# Designing a minibinder for erythronate-4-phosphate dehydrogenase

The target is erythronate-4-phosphate dehydrogenase from Gammaproteobacteria.

Target sequence: MHIVADENIPLLNEFFADFGEITLVEGRSMTAADVADADILLVRSVTRVDAQLLAGSKVKFVGTATIGTDHIDQVYLQEAGIGFKSAPGCNAQAVVDYVLSALSVLVDERGIGFTDVSVGIVGVGNVGLLLRRRLEEMGVTVLAVDPFKDPEEVGELVTLDEALQADVVTLHTPLTRDGEHPTWHLIDKQRLAQMKPDASLINAGRGAVVDNAALLEHMQNNRDFEAILDVWENEPELDLNLMHRCLLATPHIAGYSLDGKMRGTEYVYQGLCEFFGLPVRRKLAQFLPEPGVKRVNFSDQVPVHQALRTAIRAAYEIRVDDGVMRTAMKRSDNLKATFDHLRKHYPLRRDIPTLRVGVPAKCHDLHEALSAAGFDVRTK

Starting binder: SNDVFVVIVRVGDKIVEFEFDAELIENDDPDDIQAQLVKRTRPFLIQDWIRDVDEYEVTERRRS

Backbone model:
Amino acid sequence: MHIVADENIPLLNEFFADFGEITLVEGRSMTAADVADADILLVRSVTRVDAQLLAGSKVKFVGTATIGTDHIDQVYLQEAGIGFKSAPGCNAQAVVDYVLSALSVLVDERGIGFTDVSVGIVGVGNVGLLLRRRLEEMGVTVLAVDPFKDPEEVGELVTLDEALQADVVTLHTPLTRDGEHPTWHLIDKQRLAQMKPDASLINAGRGAVVDNAALLEHMQNNRDFEAILDVWENEPELDLNLMHRCLLATPHIAGYSLDGKMRGTEYVYQGLCEFFGLPVRRKLAQFLPEPGVKRVNFSDQVPVHQALRTAIRAAYEIRVDDGVMRTAMKRSDNLKATFDHLRKHYPLRRDIPTLRVGVPAKCHDLHEALSAAGFDVRTK
Amino acid sequence: SNDVFVVIVRVGDKIVEFEFDAELIENDDPDDIQAQLVKRTRPFLIQDWIRDVDEYEVTERRRS
């Protein structure tokens, strides 16, 4: 088969070389002539895929190494009998790991365990659902909200008012301004006032879901209220006063694991194999470097909550990212450039499931808790 | 190479071990390797371990 692919998709040869010749094309300039002889077309968001591109071609499968699909005329593909795969949730694990690392800081600061807090999850898409599963398996009380989801598929759902009573509220919605349930300024002055005066708010979704001016005012009037922000209403130019009041502040990097960046290509490869009835012989782990910390082992005397915090920090220590951001932004004479620089040069980070954790065979509670958090747990 | 360096951290009865890929280490000096790995481990130990650590030990293990 002949594959035509956007030149900026990672790991093309590693996943697709066995299916035929790969012709690389610049995605912004891709034309019908470029795809005329292709059997397989692999794109990113910069390429519009529709009848204008594909009519007269022999393309049998389209893959997009992207979460979003606005650039794909899926109706046309279905009507033409063309197979299709996107990469929904490819970085969900990285964002869940970010939230788990943030929670490890919160519980540590309060001298409590993970199971001593309730967590409100607002939005139960790919990130929110994975986070829910991790937390509930860890024994954490979860109050989940999504007006568009079926409880039979995502678990019991509560109202937003109910979720706002949690000890920690974490936001995982898209940003929408219209419809029955818009999310622009979903967390406004009135909603903040409904939360516990000592609650914590985590936003690793979209900045404008929270009214940032209202949040700053709320925190000025409620000293025990904590905020953990990865996203900012006016990024890349953020309010430094708000940043200084946060417990943790990071530059929109919650989804920035190496695994998450590369998993989009793996998802498309798996979709291609399914469409053509081919065996899946390649896995992402075959092509990625070993994590820096390969394994963490615990003795039988380590309390479960201490082991959880230690393993989470070994995989991802959010306080390092916070410290780097605060230092860089404080020294900056151009906030936009500094914010973009931190993201562009973000260091290598691996997902929690890539860290092996060794526990003694008799320590069932350690095994269960660390497995629930997503670690690759091995008995010693 | 499948070799790892192991940082062993002891606080009373509690032990945690961190295994690092030997290929991450750019120096053959054992004292520099020990100092480098102890430094890399400290962020993982904040508040739970670091104020109460009895002993750090660094050793090399071979993986078959």

All structures and binding outcomes here come from computation, not from experiment.

## Trial 1

Q: On the binder's second strand, Lys14 touches target Gln301, Val302, Pro303 and Gln306, while Ile15 pairs with target Ser299. What does K14Y+I15Q do?

A: Predicted binding is unchanged, so the starting design remains the parent, the best so far. Tyr14 loses the Gln306 hydrogen bond, but its packing and the backbone pairing of Gln15 persist, which may suffice.

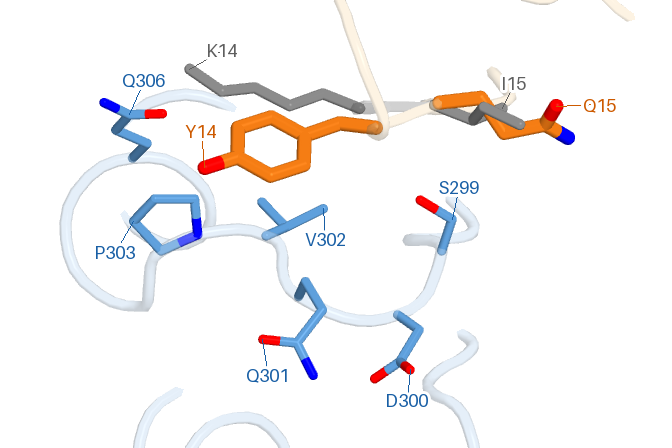
K14Y+I15Q near target Ser299 to Pro303, with old side chains gray, new ones orange and target residues blue. Throughout, dashed lines are the polar contacts of just the one model drawn; the discussion ignores those that don't recur across predictions.

## Trial 2

Q: In the binder's second helix, Pro43 grazes target Arg313 and Glu317, and Gln47 rests on target Asp108. How does P43A+Q47E fare?

A: Predicted binding stays about level, and the parent is kept. Ala43 remains peripheral and Glu47 has no lasting contact, suggesting that neither site contributes much.

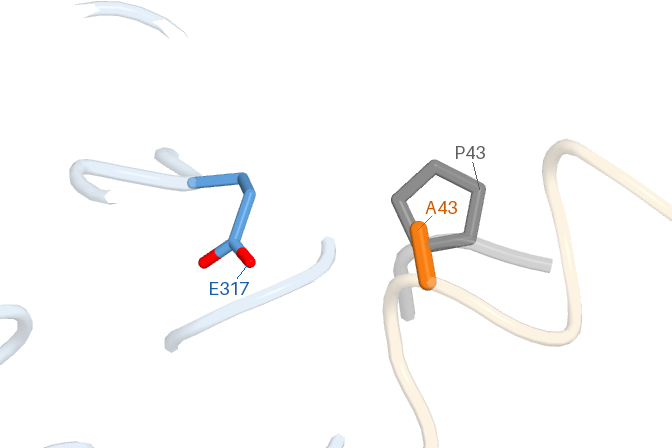
P43A beside target Glu317.

## Trial 3

Q: Binder Ile15 lies against target Ser299, and helical Asp48 forms salt bridges with target Arg309 and Arg313. What follows from I15L+D48Y?

A: Predicted binding is weaker, so the pair is dropped. Leu15 keeps the backbone pairing and Tyr48 hydrogen-bonds to target Gln306, but the salt bridges vanish, a plausible cause.

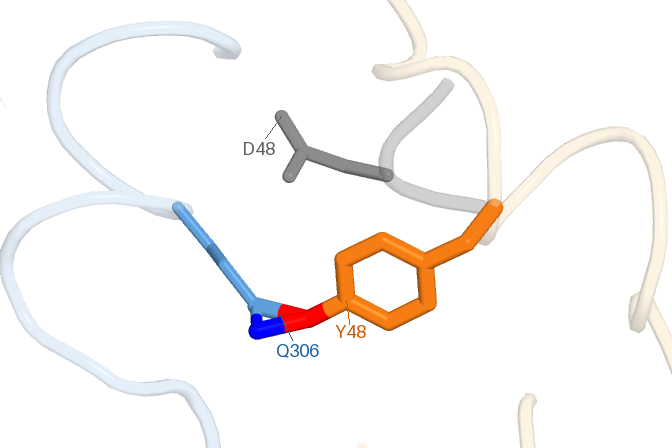
D48Y beside target Gln306, with the parent overlaid on the new pose.

## Trial 4

Q: The backbone of binder Ile46 hydrogen-bonds to target Arg313, also a partner of Asp48. What about I46W+D48Q?

A: Predicted binding is essentially unchanged, and the parent stays. Gln48 has no stable contact, but Trp46 lies against target Gln306 and Arg309, perhaps offsetting the lost salt bridges.

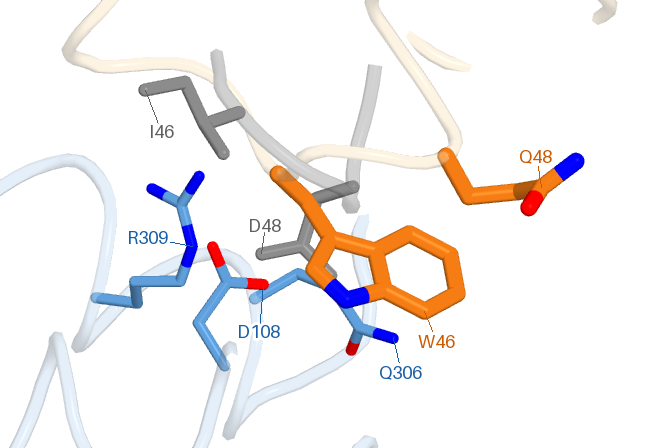
I46W+D48Q near target Asp108, Gln306 and Arg309, with the parent overlaid on the new pose.

## Trial 5

Q: Val4, on the binder's first strand, brushes target Lys294, while helical Phe44 contacts target Val293, Arg313 and Ala314. What does V4L+F44L change?

A: Predicted binding is much the same, so neither mutation is kept. Leu44 retains only Ala314, while binder Asp21 gains a salt bridge to Lys294. The ring seems dispensable in this pose.

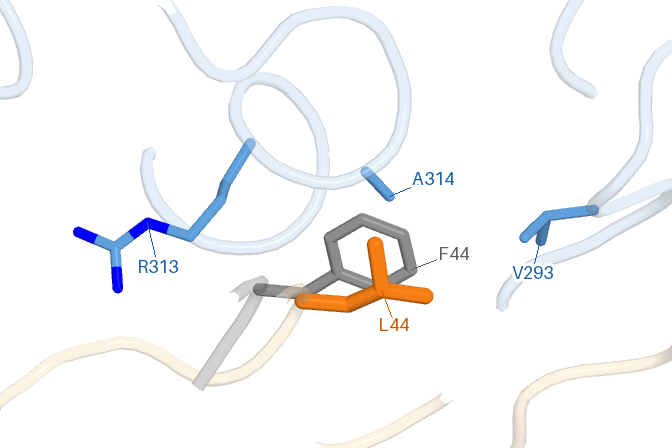
F44L near target Val293, Arg313 and Ala314.

## Trial 6

Q: Binder Gln47 touches target Asp108, and Trp49, in the same helix, contacts target Val302 and Gln306 and hydrogen-bonds to Thr310. How does Q47A+W49F fare?

A: It is a better predicted binder and becomes the parent. Phe49 keeps Gln306, Ala47 makes little contact, and binder Ile46 now nestles against target Gln306, Arg309 and Arg313. Smaller side chains may let the helix settle, though neither mutation can be credited alone.

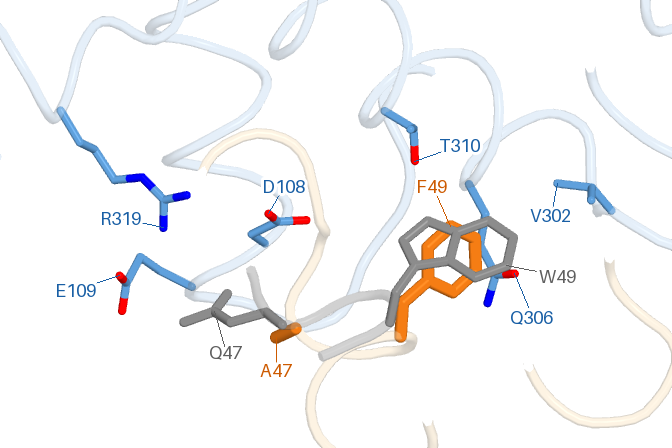
Q47A+W49F near target Asp108, Val302, Gln306 and Thr310.

## Trial 7

Q: Phe20, on the binder's second strand, touches target Val293, and Ile46 has the contacts just described. What does F20E+I46S do?

A: Predicted binding is far weaker, and the parent stands. No reliable pose emerges, so the cost of replacing hydrophobic contacts with polar groups is only an inference.

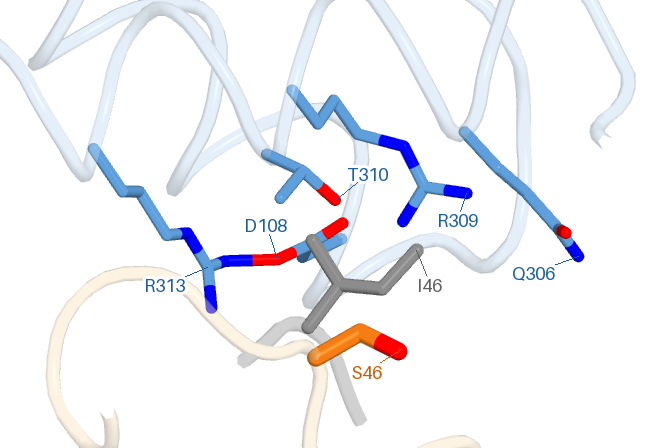
I46S overlaid on the parent's pose, near target Gln306, Arg309 and Arg313.

## Trial 8

Q: Binder Lys14 lies along target Gln301 to Pro303 and hydrogen-bonds to Gln306, while Val16 meets target Phe298. What comes of K14E+V16L?

A: The pair is predicted to impair binding greatly and is discarded. The binder cannot be placed with confidence, leaving charge reversal and crowding at Phe298 as possible causes.

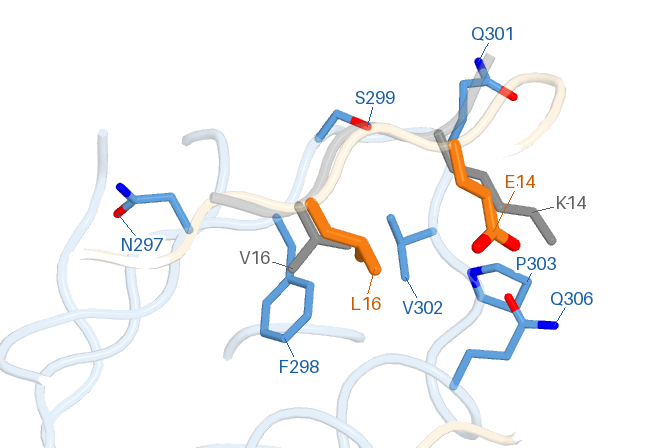
K14E+V16L overlaid on the parent's pose, near target Phe298, Gln301 and Gln306.

## Trial 9

Q: Binder Lys14 has those same partners, and Asp48 bonds to target Gln306 and Arg309. What about K14Y+D48Y?

A: Predicted binding is sharply reduced, and the parent stays. Tyr14 preserves the lysine's contacts, whereas Tyr48 holds none steadily. Since Tyr14 is tolerated in trial 1, suspicion falls on position 48.

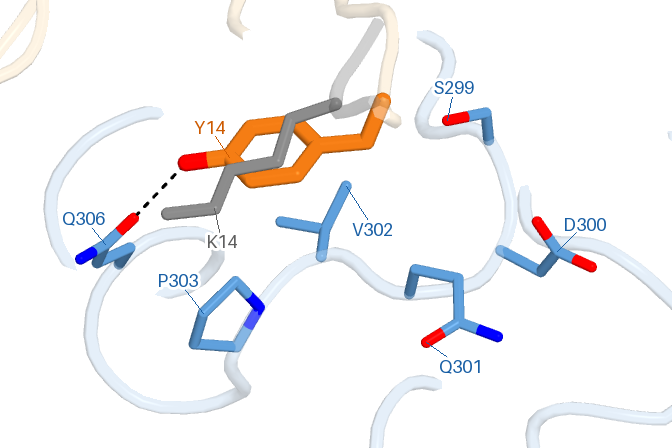
K14Y near target Gln301, Val302, Pro303 and Gln306.

## Trial 10

Q: In the binder's second helix, Leu37 has no regular partner, and Phe44 touches target Val293, Arg313 and Ala314. What does L37S+F44Y do?

A: Predicted binding is much stronger, making this the parent. Ser37 meets target Pro347, and Tyr44 lies against target Glu317, Arg319 and Val320. The helix appears to reseat over a broader surface, though the mutations' separate roles are unresolved.

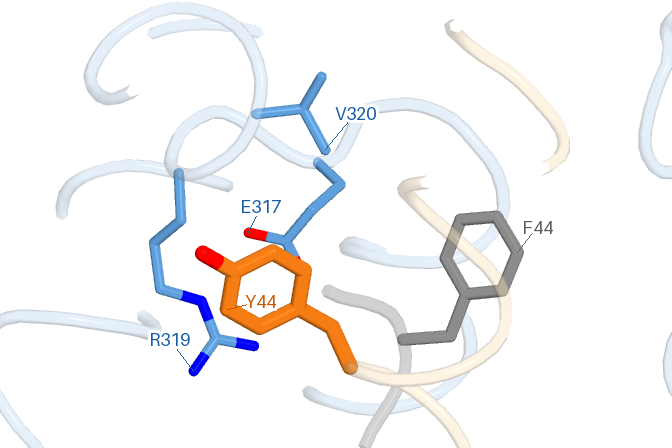
F44Y near target Glu317, Arg319 and Val320, with the previous parent overlaid on the new pose.

## Trial 11

Q: Binder Asp48 now forms salt bridges with target Arg313 and Arg319, and Phe49 rests on target Val302 and Gln306. How does D48S+F49D fare?

A: It is a poorer predicted binder and is set aside. Ser48 hydrogen-bonds to both arginines, and Asp49 gains a salt bridge to target Arg309. These apparently cannot replace the original charge pairing and aromatic packing.

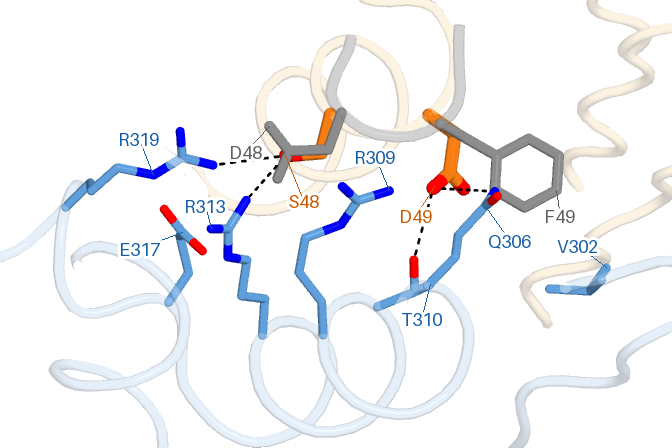
D48S+F49D near target Val302, Arg309, Arg313 and Arg319.

## Trial 12

Q: Binder Asp3, in a loop, skims target Lys294, and Phe20 sits on target Val293. What follows from D3W+F20N?

A: Predicted binding is greatly reduced, so the parent remains. There is no trustworthy pose to inspect. As in trial 7, a polar residue at position 20 is a suspect, but its companion mutation could also be responsible.

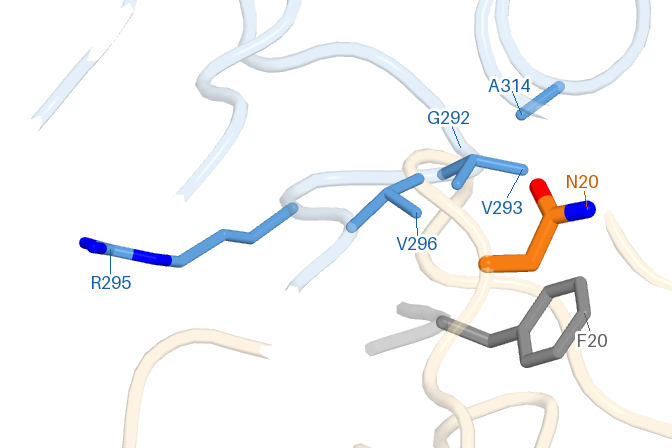
F20N overlaid on the parent's pose, near target Val293, Val296 and Ala314.

## Trial 13

Q: Binder Ile15 and Phe20 touch target Ser299 and Val293, respectively. What does I15R+F20M do?

A: Predicted binding holds about steady, and the parent is retained. Arg15 keeps the backbone bonds, and Met20 makes only light contact around Val293. Hydrophobic character may matter more here than a ring.

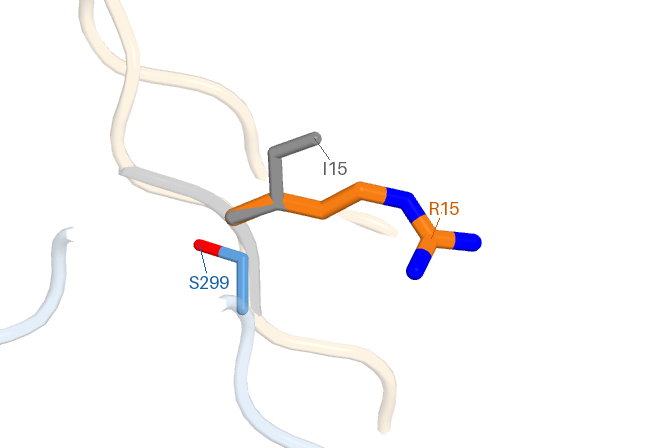
I15R beside target Ser299.

## Trial 14

Q: Binder Glu17 pairs with target Asn297 on the adjoining strand, and Tyr44 contacts target Glu317, Arg319 and Val320. What about E17S+Y44L?

A: This is a far poorer predicted binder and is dropped. No dependable pose shows why. Serine may lose a side-chain hydrogen bond, or leucine, tolerated in trial 5, may fit the helix's new site badly.

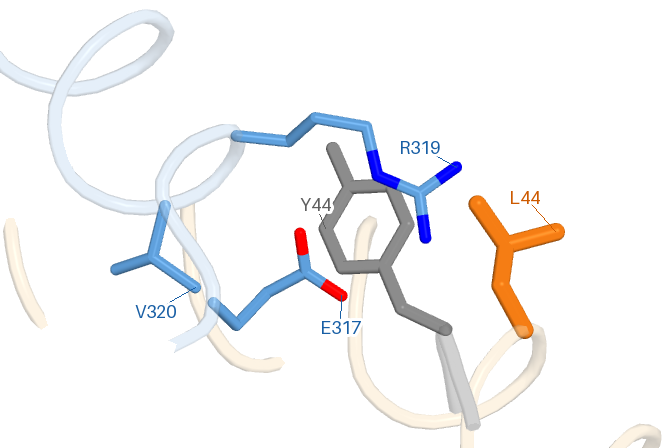
Y44L near target Glu317, Arg319 and Val320.

## Trial 15

Q: Along the binder's second helix, Ile33 touches target His345 and Pro347, and Asp48 pairs with target Arg313 and Arg319. What comes of I33K+D48F?

A: Predicted binding is much weaker, leaving the parent in place. Neither new residue holds a contact, the pose shifts, and binder Ser37 leaves Pro347. The helix probably loses anchors at both ends.

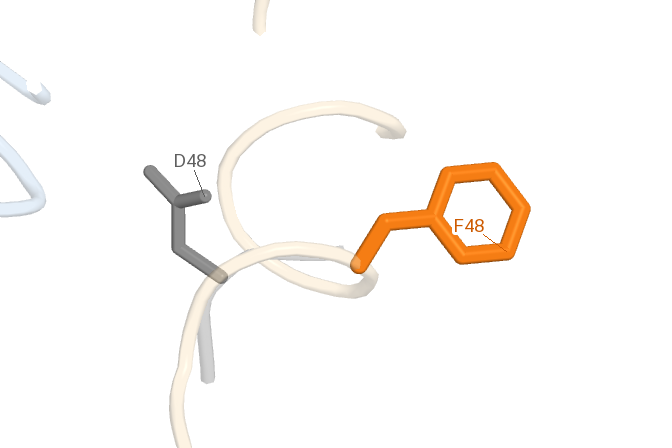
D48F with the parent overlaid on the new pose and no target residue near enough to draw.

## Trial 16

Q: Binder Asn2, in a loop, grazes target Lys294, while Tyr44 lies on target Glu317, Arg319 and Val320. How does N2D+Y44F fare?

A: Predicted binding is unchanged, and the parent stays. Asp2 remains marginal and Phe44 keeps the same partners, suggesting that the tyrosine hydroxyl is unnecessary.

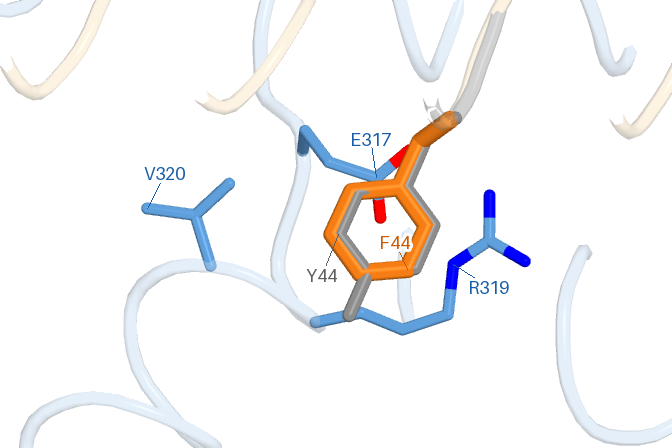
Y44F near target Glu317, Arg319 and Val320.

## What the predictions favor

The best design comes from trial 10. It carries L37S+F44Y+Q47A+W49F and is a far better predicted binder than the start, with a confidently modelled interface.

Final binder: SNDVFVVIVRVGDKIVEFEFDAELIENDDPDDIQAQSVKRTRPYLIADFIRDVDEYEVTERRRS

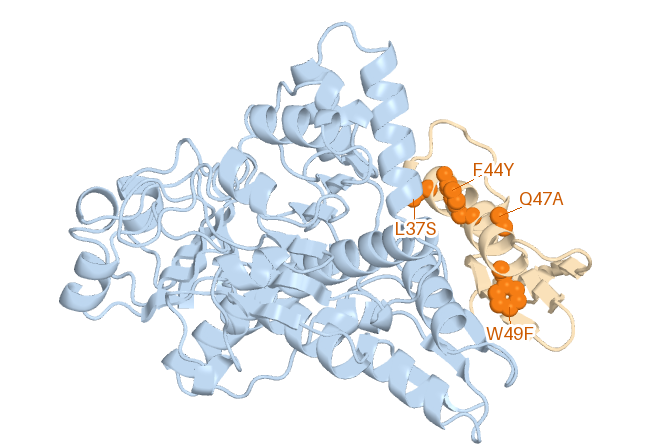
The final complex, with the target pale blue, the binder pale orange and the mutated side chains as orange spheres.

The predictions favor a binder strand, roughly residues 14 to 21, paired with target Gly292 to Ser299. Position 15 works through its backbone and accepts glutamine or arginine. Position 14 takes lysine or tyrosine, and position 20 appears to need a hydrophobic side chain. Val16 and Glu17 are safest left alone.

They also favor a helix anchored by binder Ile33 and Ser37 near target Pro347, an aromatic ring at 44 against target Glu317, Arg319 and Val320, Asp48 facing the target's arginines, and Phe49 beside a small residue at 47.

The changes to avoid are polar residues at 20, acidic ones at 14 or 49, lysine at 33 and aromatics at 48. Because every mutation is tested with a partner, each of these preferences remains an inference.